Mutational analysis of a nanobody designed against mannose-6-phosphate isomerase

Target, mannose-6-phosphate isomerase: MVILKTNLVDKIKEIDKPWSPVEIARVNDYVIRMALFDGEYHWHKHTNEDELFYVYKGSIVIQLKEQPDIILHEGEMAVVPRGIEHCPRALEPSYVLMFEPAVLKSKGD

Starting nanobody (numbered sequentially, not by an antibody scheme): QLQLVESGGGLVQAGGSMRLSCAASRNIGEYVLGWHRQAPGKQRELVAKILLVVTYYADSVKGRFTISRDNTKNTVYLQMNSLKVEDTAVYYCAAYDNSLREWYWGQGTQVTVSS

Co-folded model of the target and the binder:
Amino acid sequence: MVILKTNLVDKIKEIDKPWSPVEIARVNDYVIRMALFDGEYHWHKHTNEDELFYVYKGSIVIQLKEQPDIILHEGEMAVVPRGIEHCPRALEPSYVLMFEPAVLKSKGD
Amino acid sequence: QLQLVESGGGLVQAGGSMRLSCAASRNIGEYVLGWHRQAPGKQRELVAKILLVVTYYADSVKGRFTISRDNTKNTVYLQMNSLKVEDTAVYYCAAYDNSLREWYWGQGTQVTVSS
Repeated sequence: MVILKTNLVDKIKEIDKPWSPVEIARVNDYVIRMALFDGEYHWHKHTNEDELFYVYKGSIVIQLKEQPDIILHEGEMAVVPRGIEHCPRALEPSYVLMFEPAVLKSKGD
Repeated sequence: QLQLVESGGGLVQAGGSMRLSCAASRNIGEYVLGWHRQAPGKQRELVAKILLVVTYYADSVKGRFTISRDNTKNTVYLQMNSLKVEDTAVYYCAAYDNSLREWYWGQGTQVTVSS
């Protein structure tokens, strides 16, 4: 078994559009994906999946309905629990890692 | 402790306008700032919130109310236009500190909309 090293700066070169995640790594049933966040996504939820957001570059706000919005700067992370409706918005073009089950659909369910 | 003081409430006729102000005792920085309201016999509900430039409005006020902030005055505003009798409530300024996970609330200001 060959252990592969991944450089996030190199992976950024594969991203040509906002909101279009690319796979970074797999860990068991989970995947790390990276996307360019630019502008505002749509309100959505993941009924059965938690989703971790980690800001590699930039700054974002995770908008929430029943609780205060969360601001994440470079190097910060938060987990949006299953069933929680949210809408991410980039304060500037941002590269964000998501740690999530491989079956998670980025657009919501 | 962060202190919030609301002003600008009062009596207004339906269709009228009113602006609420909330002065904070320190820099409003990256607080999640907002206005909530509570009508008699009802639960307190979110009206509008702002984090930096990101805003959100309850459906019942969207298009009629505007939240804004002035960092130099440490003040958040709620401009209320096209007021309805249903907007009658005590309006509370609120701030949430993401780092401390703590809420701060003002004492409230009464808004009464008469027909």

All structures and effects on binding described here are computed predictions, plausible perhaps, but never measured.

The binder mutant I28V/V54L/Y96F has a positive predicted effect and becomes the incumbent. In CDR2, L54 meets target V61, Q63 and R89, as valine did. In CDR3, F96 keeps tyrosine's contact with target P68, while CDR1 position 28 has no steady contact before or after. Elsewhere, binder V32 and N98 gain packing with target D69 and I71, respectively, and binder K49 and Y56 lose theirs with D69 and W43. This comparison cannot assign the gain to one mutation.

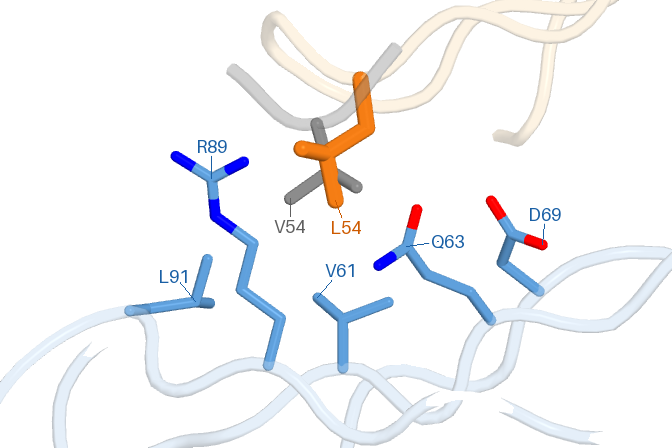
V54L, with the old side chain gray, the new one orange, and target V61, Q63, D69, R89 and L91 blue. Only one of the repeated predictions is pictured each time, with dashes for its possible hydrogen bonds; the discussion ignores those that don't recur across predictions.

For E30N/L52V/R101F, the predicted effect is strongly negative. In the incumbent, E30 in CDR1 rests against target I71 and hydrogen-bonds to H73, L52 in CDR2 touches target L91, and R101 in CDR3 grazes target D69 and I70. The mutant cannot be placed reliably, so which loss matters is unclear.

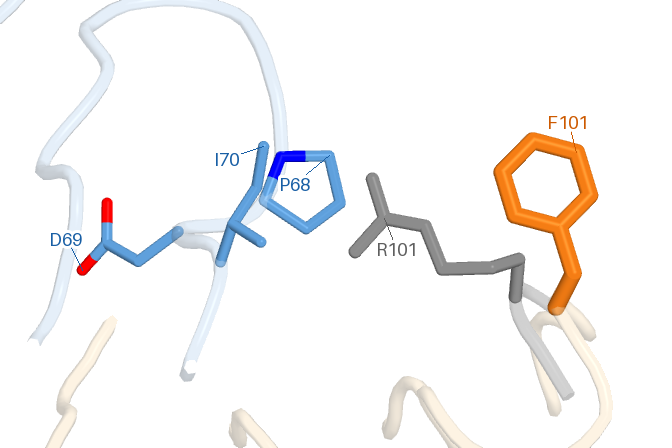
R101F, overlaid on the incumbent's pose, with target P68, D69 and I70.

F96W/N98V also has a large negative predicted effect, leaving no dependable model of the complex. Binder N98 hydrogen-bonds to the backbone of target D69 and I71, which a valine side chain cannot do, and tryptophan may be too bulky where F96 meets target P68. Either mutation could be responsible.

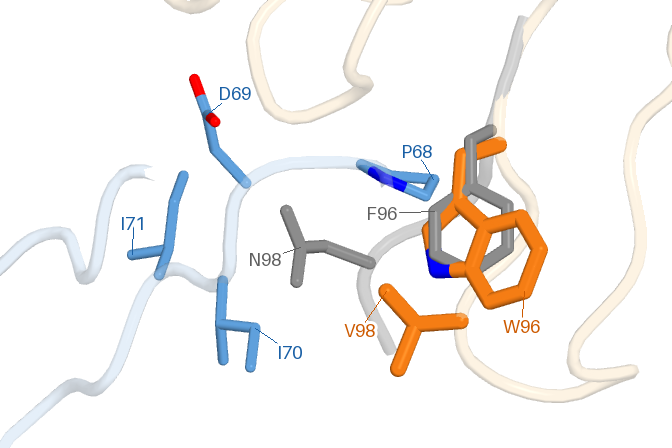
F96W/N98V, overlaid on the incumbent's pose, with target P68, D69, I70 and I71.

The single mutation L52A is strongly negative in the prediction. The binding arrangement becomes uncertain once the leucine touching target L91 is cut back to a methyl group, suggesting that this position needs a large hydrophobic side chain to reach the target.

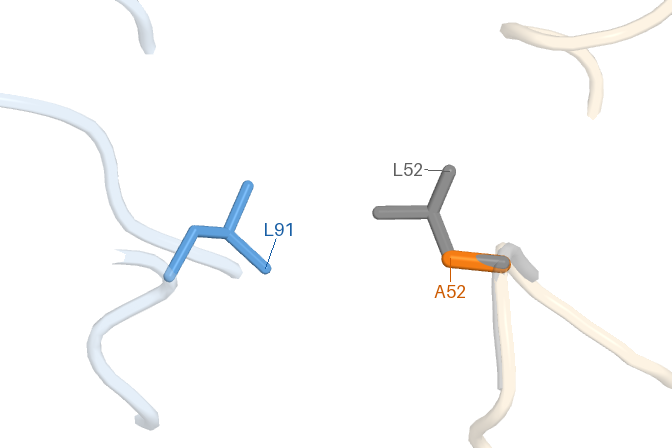
L52A, overlaid on the incumbent's pose, with target L91.

With E30D/Y56F, the predicted effect is again very negative, and no trustworthy pose emerges. Aspartate keeps the charge of binder E30 but may fall short of target H73. Phenylalanine keeps the ring of CDR2 residue Y56, which lies against target K65, but lacks its hydroxyl. The two conservative changes cannot be separated here.

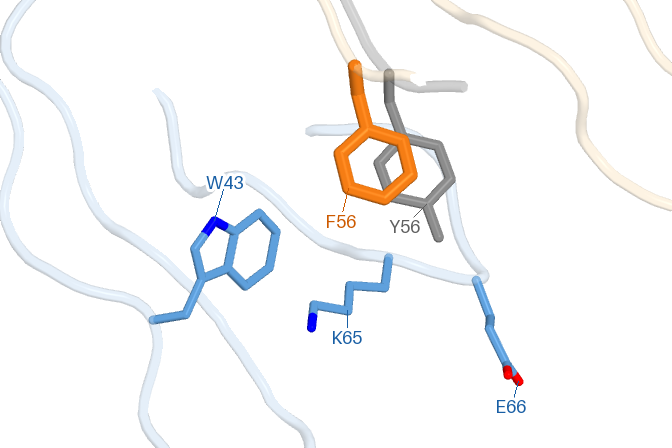
Y56F with target W43, K65 and E66.

L54Q produces a large negative predicted effect. Leucine lies across target V61, Q63 and R89, whereas the glutamine mutant has no well-defined placement. A polar amide plausibly suits the surface around V61 less well than a branched hydrocarbon does.

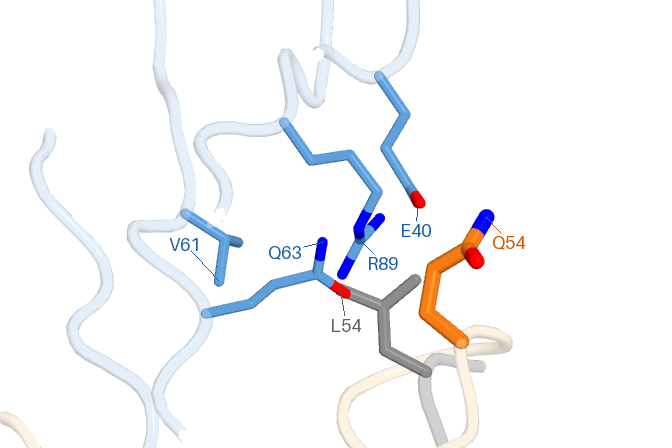
L54Q with target E40, V61, Q63 and R89.

The predicted effect of R101L is positive, and the mutation is carried forward. Arginine only brushes target D69 and I70, and leucine makes no persistent contact, so the contacts do not explain the gain. An indirect influence on the shape of CDR3 is possible.

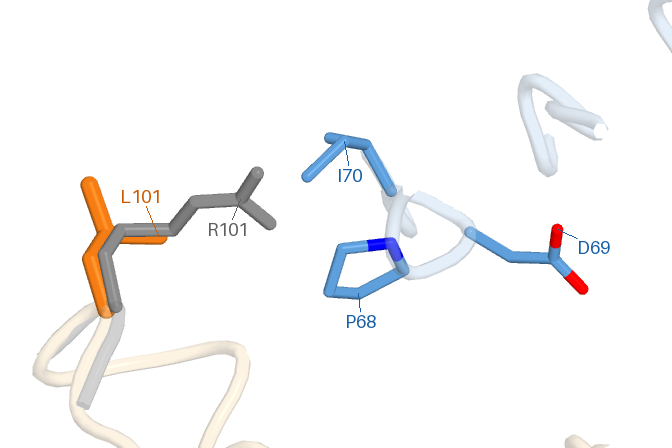
R101L with target P68, D69 and I70.

K49Y/W103I is predicted to have a strongly negative effect, with no reliable bound arrangement. In the incumbent's CDR2, K49 forms a salt bridge with target D69 and hydrogen-bonds to the backbone of L64 and Q67. Uncharged tyrosine cannot reproduce that network. Isoleucine also removes the CDR3 ring that W103 sets against target P68, so both mutations may contribute.

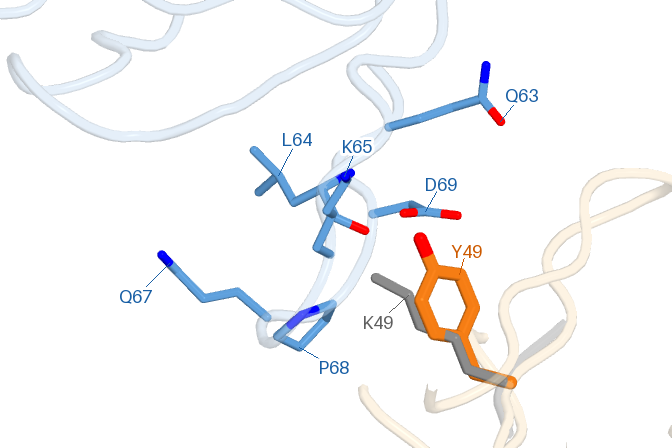
K49Y, overlaid on the incumbent's pose, with target Q63, L64, K65, Q67, P68 and D69.

F96L alone gives a large negative predicted effect, and the binder's position becomes uncertain. Aromatic faces often stack well on proline, which may explain why phenylalanine and the original tyrosine sit against target P68 while leucine is a poor substitute.

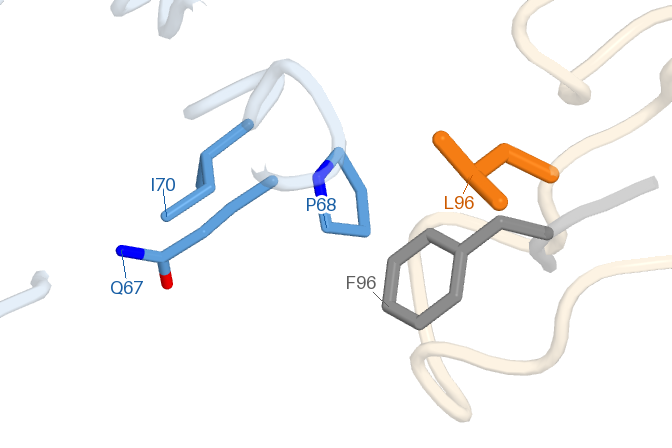
F96L with target Q67, P68 and I70.

The reversion L54V has a negative predicted effect. Valine still touches target Q63 and R89 but, in this background, no longer reaches V61. This isolates a benefit of leucine, probably its extra length, and suggests that V54L contributes to the gain in the first mutant.

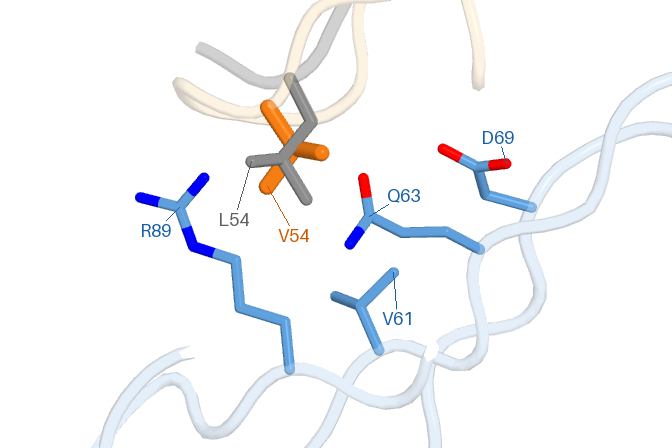
L54V with target V61, Q63, D69 and R89.

For L54D, the prediction is likewise negative. Aspartate keeps contact with target Q63 and R89 and adds a salt bridge to R89, but it loses V61 and sits near the like charges of target E40 and D69. Repulsion and lost hydrophobic contact presumably outweigh the new ion pair. The contacts do not show why it fares less badly than glutamine.

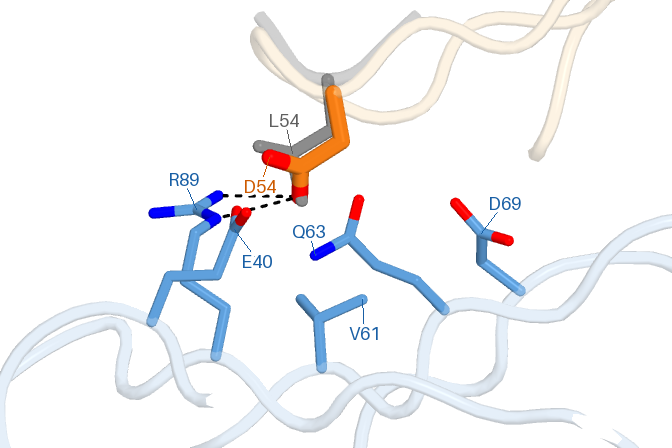
L54D with target E40, V61, Q63, D69 and R89.

L54Y is also negative in its predicted effect, so leucine stays. The ring retains target R89 and reaches L91 but gives up V61 and Q63. As with valine and aspartate, the decline accompanies the loss of V61, suggesting that fit matters more than bulk.

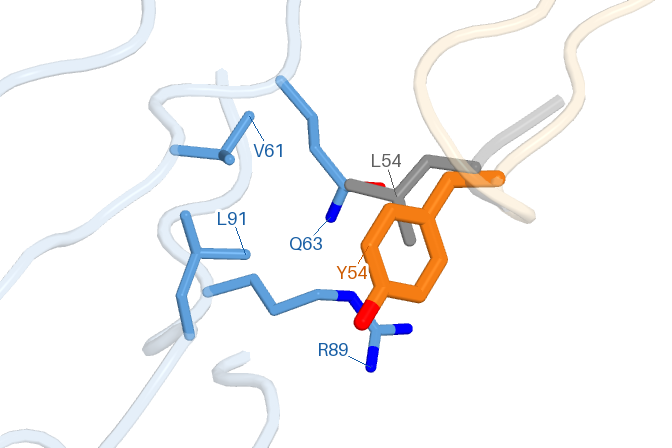
L54Y with target V61, Q63, R89 and L91.

A strongly negative predicted effect follows from K49H. Histidine leans on target P68 but makes neither the salt bridge to D69 nor the backbone hydrogen bonds to L64 and Q67. A new contact between binder L46 and target E66 does not compensate. This target loop appears to need the reach and positive charge of lysine.

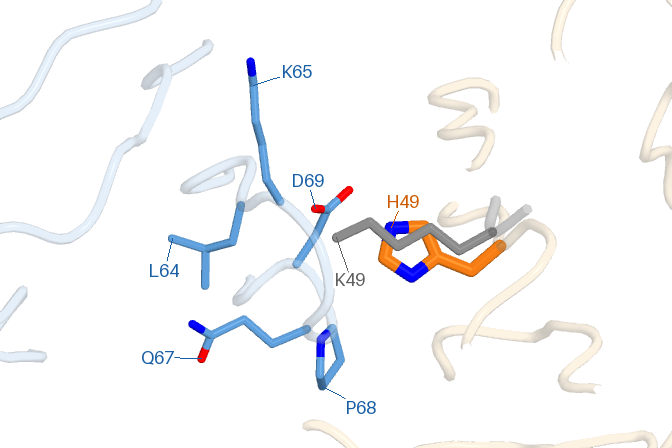
K49H with target L64, K65, Q67, P68 and D69.

L52F/V53D has a positive predicted effect, and both CDR2 mutations join the incumbent. Where leucine touched only target L91, F52 also covers V61 and I71. D53 replaces a valine that had no steady contact and forms a salt bridge with target R89. Unlike L54D, this pairs with the arginine while leaving binder L54 in place. Either the broader packing or the ion pair, or both, could account for the gain.

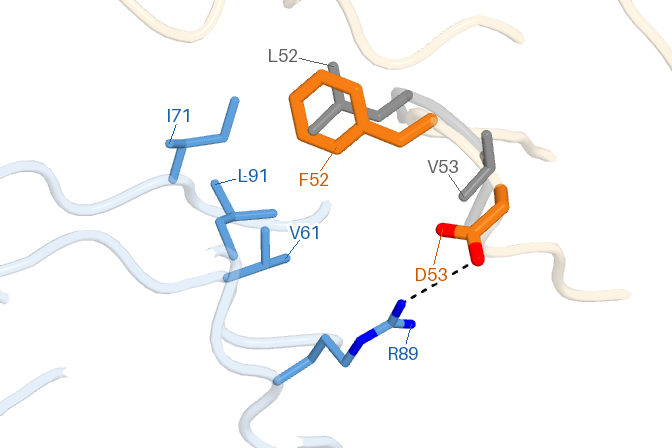
L52F/V53D with target V61, I71, R89 and L91.

In E30Y/L54N/N98I, the predicted effect is strongly negative, and the complex cannot be modelled with confidence. The mutations replace the glutamate bonded to target H73, put a polar group where leucine met target V61, and remove the amide bonded to the target backbone at D69 and I71. Each is a plausible cause.

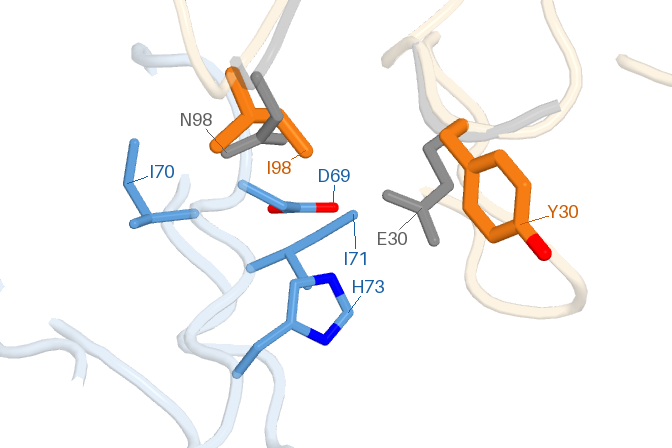
E30Y and N98I, overlaid on the incumbent's pose, with target D69, I70, I71 and H73.

E30Y/L51V/W103V carries a large negative predicted effect. Binder Y30 loses the hydrogen bond to target H73 and only skims I71. In CDR2, V51 keeps target D69 and I71 but loses V61, and binder V103 no longer holds target P68. Binder Y56 gives up a hydrogen bond to target E66 and picks up W43, while binder F96 gains target I70. The losses probably add up, though their shares are unknown.

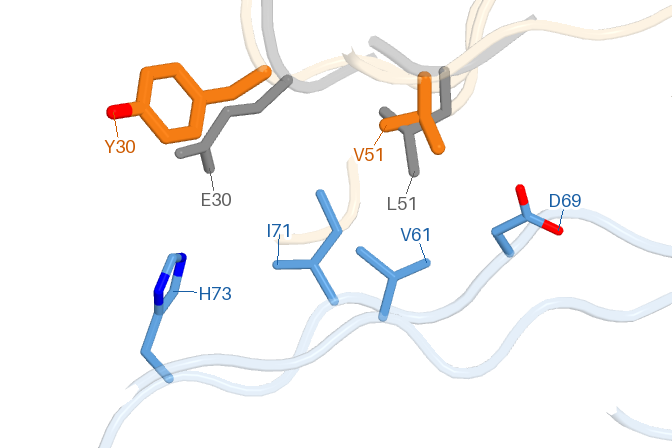
E30Y and L51V with target V61, D69, I71 and H73.

The best design overall is I28V/L52F/V53D/V54L/Y96F/R101L, with a strongly positive predicted effect relative to the start and a confidently modelled interface. Its sequence is: QLQLVESGGGLVQAGGSMRLSCAASRNVGEYVLGWHRQAPGKQRELVAKILFDLTYYADSVKGRFTISRDNTKNTVYLQMNSLKVEDTAVYYCAAFDNSLLEWYWGQGTQVTVSS

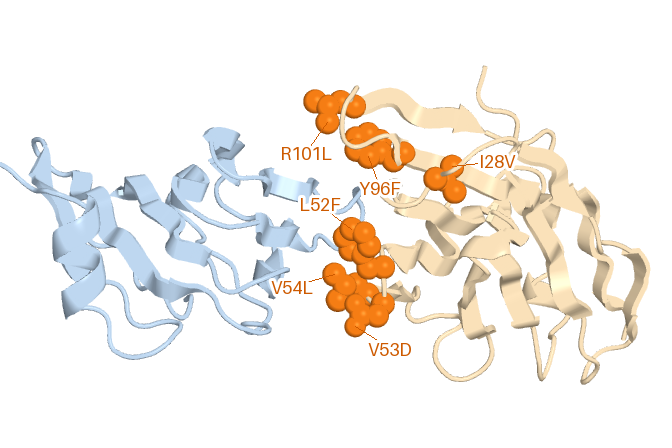
The final complex, with the target pale blue, the binder pale orange, and side chains that differ from the start as orange spheres.

Against this target, the predictions favor a binder that covers the hydrophobic patch of V61, I71 and L91 and grips the loop from L64 to D69. On the patch, they favor leucine at binder positions 51 and 54 and a large hydrophobic residue at 52, best seen as F52 together with D53, which pairs with target R89. On the loop, they favor binder K49 for the charge of target D69 and the nearby backbone, and the aromatic F96 and W103, alongside V32, around target P68. Binder E30, Y56 and N98 supply hydrogen bonds to target H73, E66 and the D69 and I71 backbone, respectively.

Single mutants support the preferences at binder positions 49, 52, 54 and 96, and leucine over arginine at 101. Those at 30, 51, 53, 56, 98 and 103 rest on combined mutations and are less certain. The predictions disfavor replacing K49, shrinking residue 52, removing the ring at 96, or making residue 54 shorter, aromatic, polar or acidic, even where that adds a salt bridge.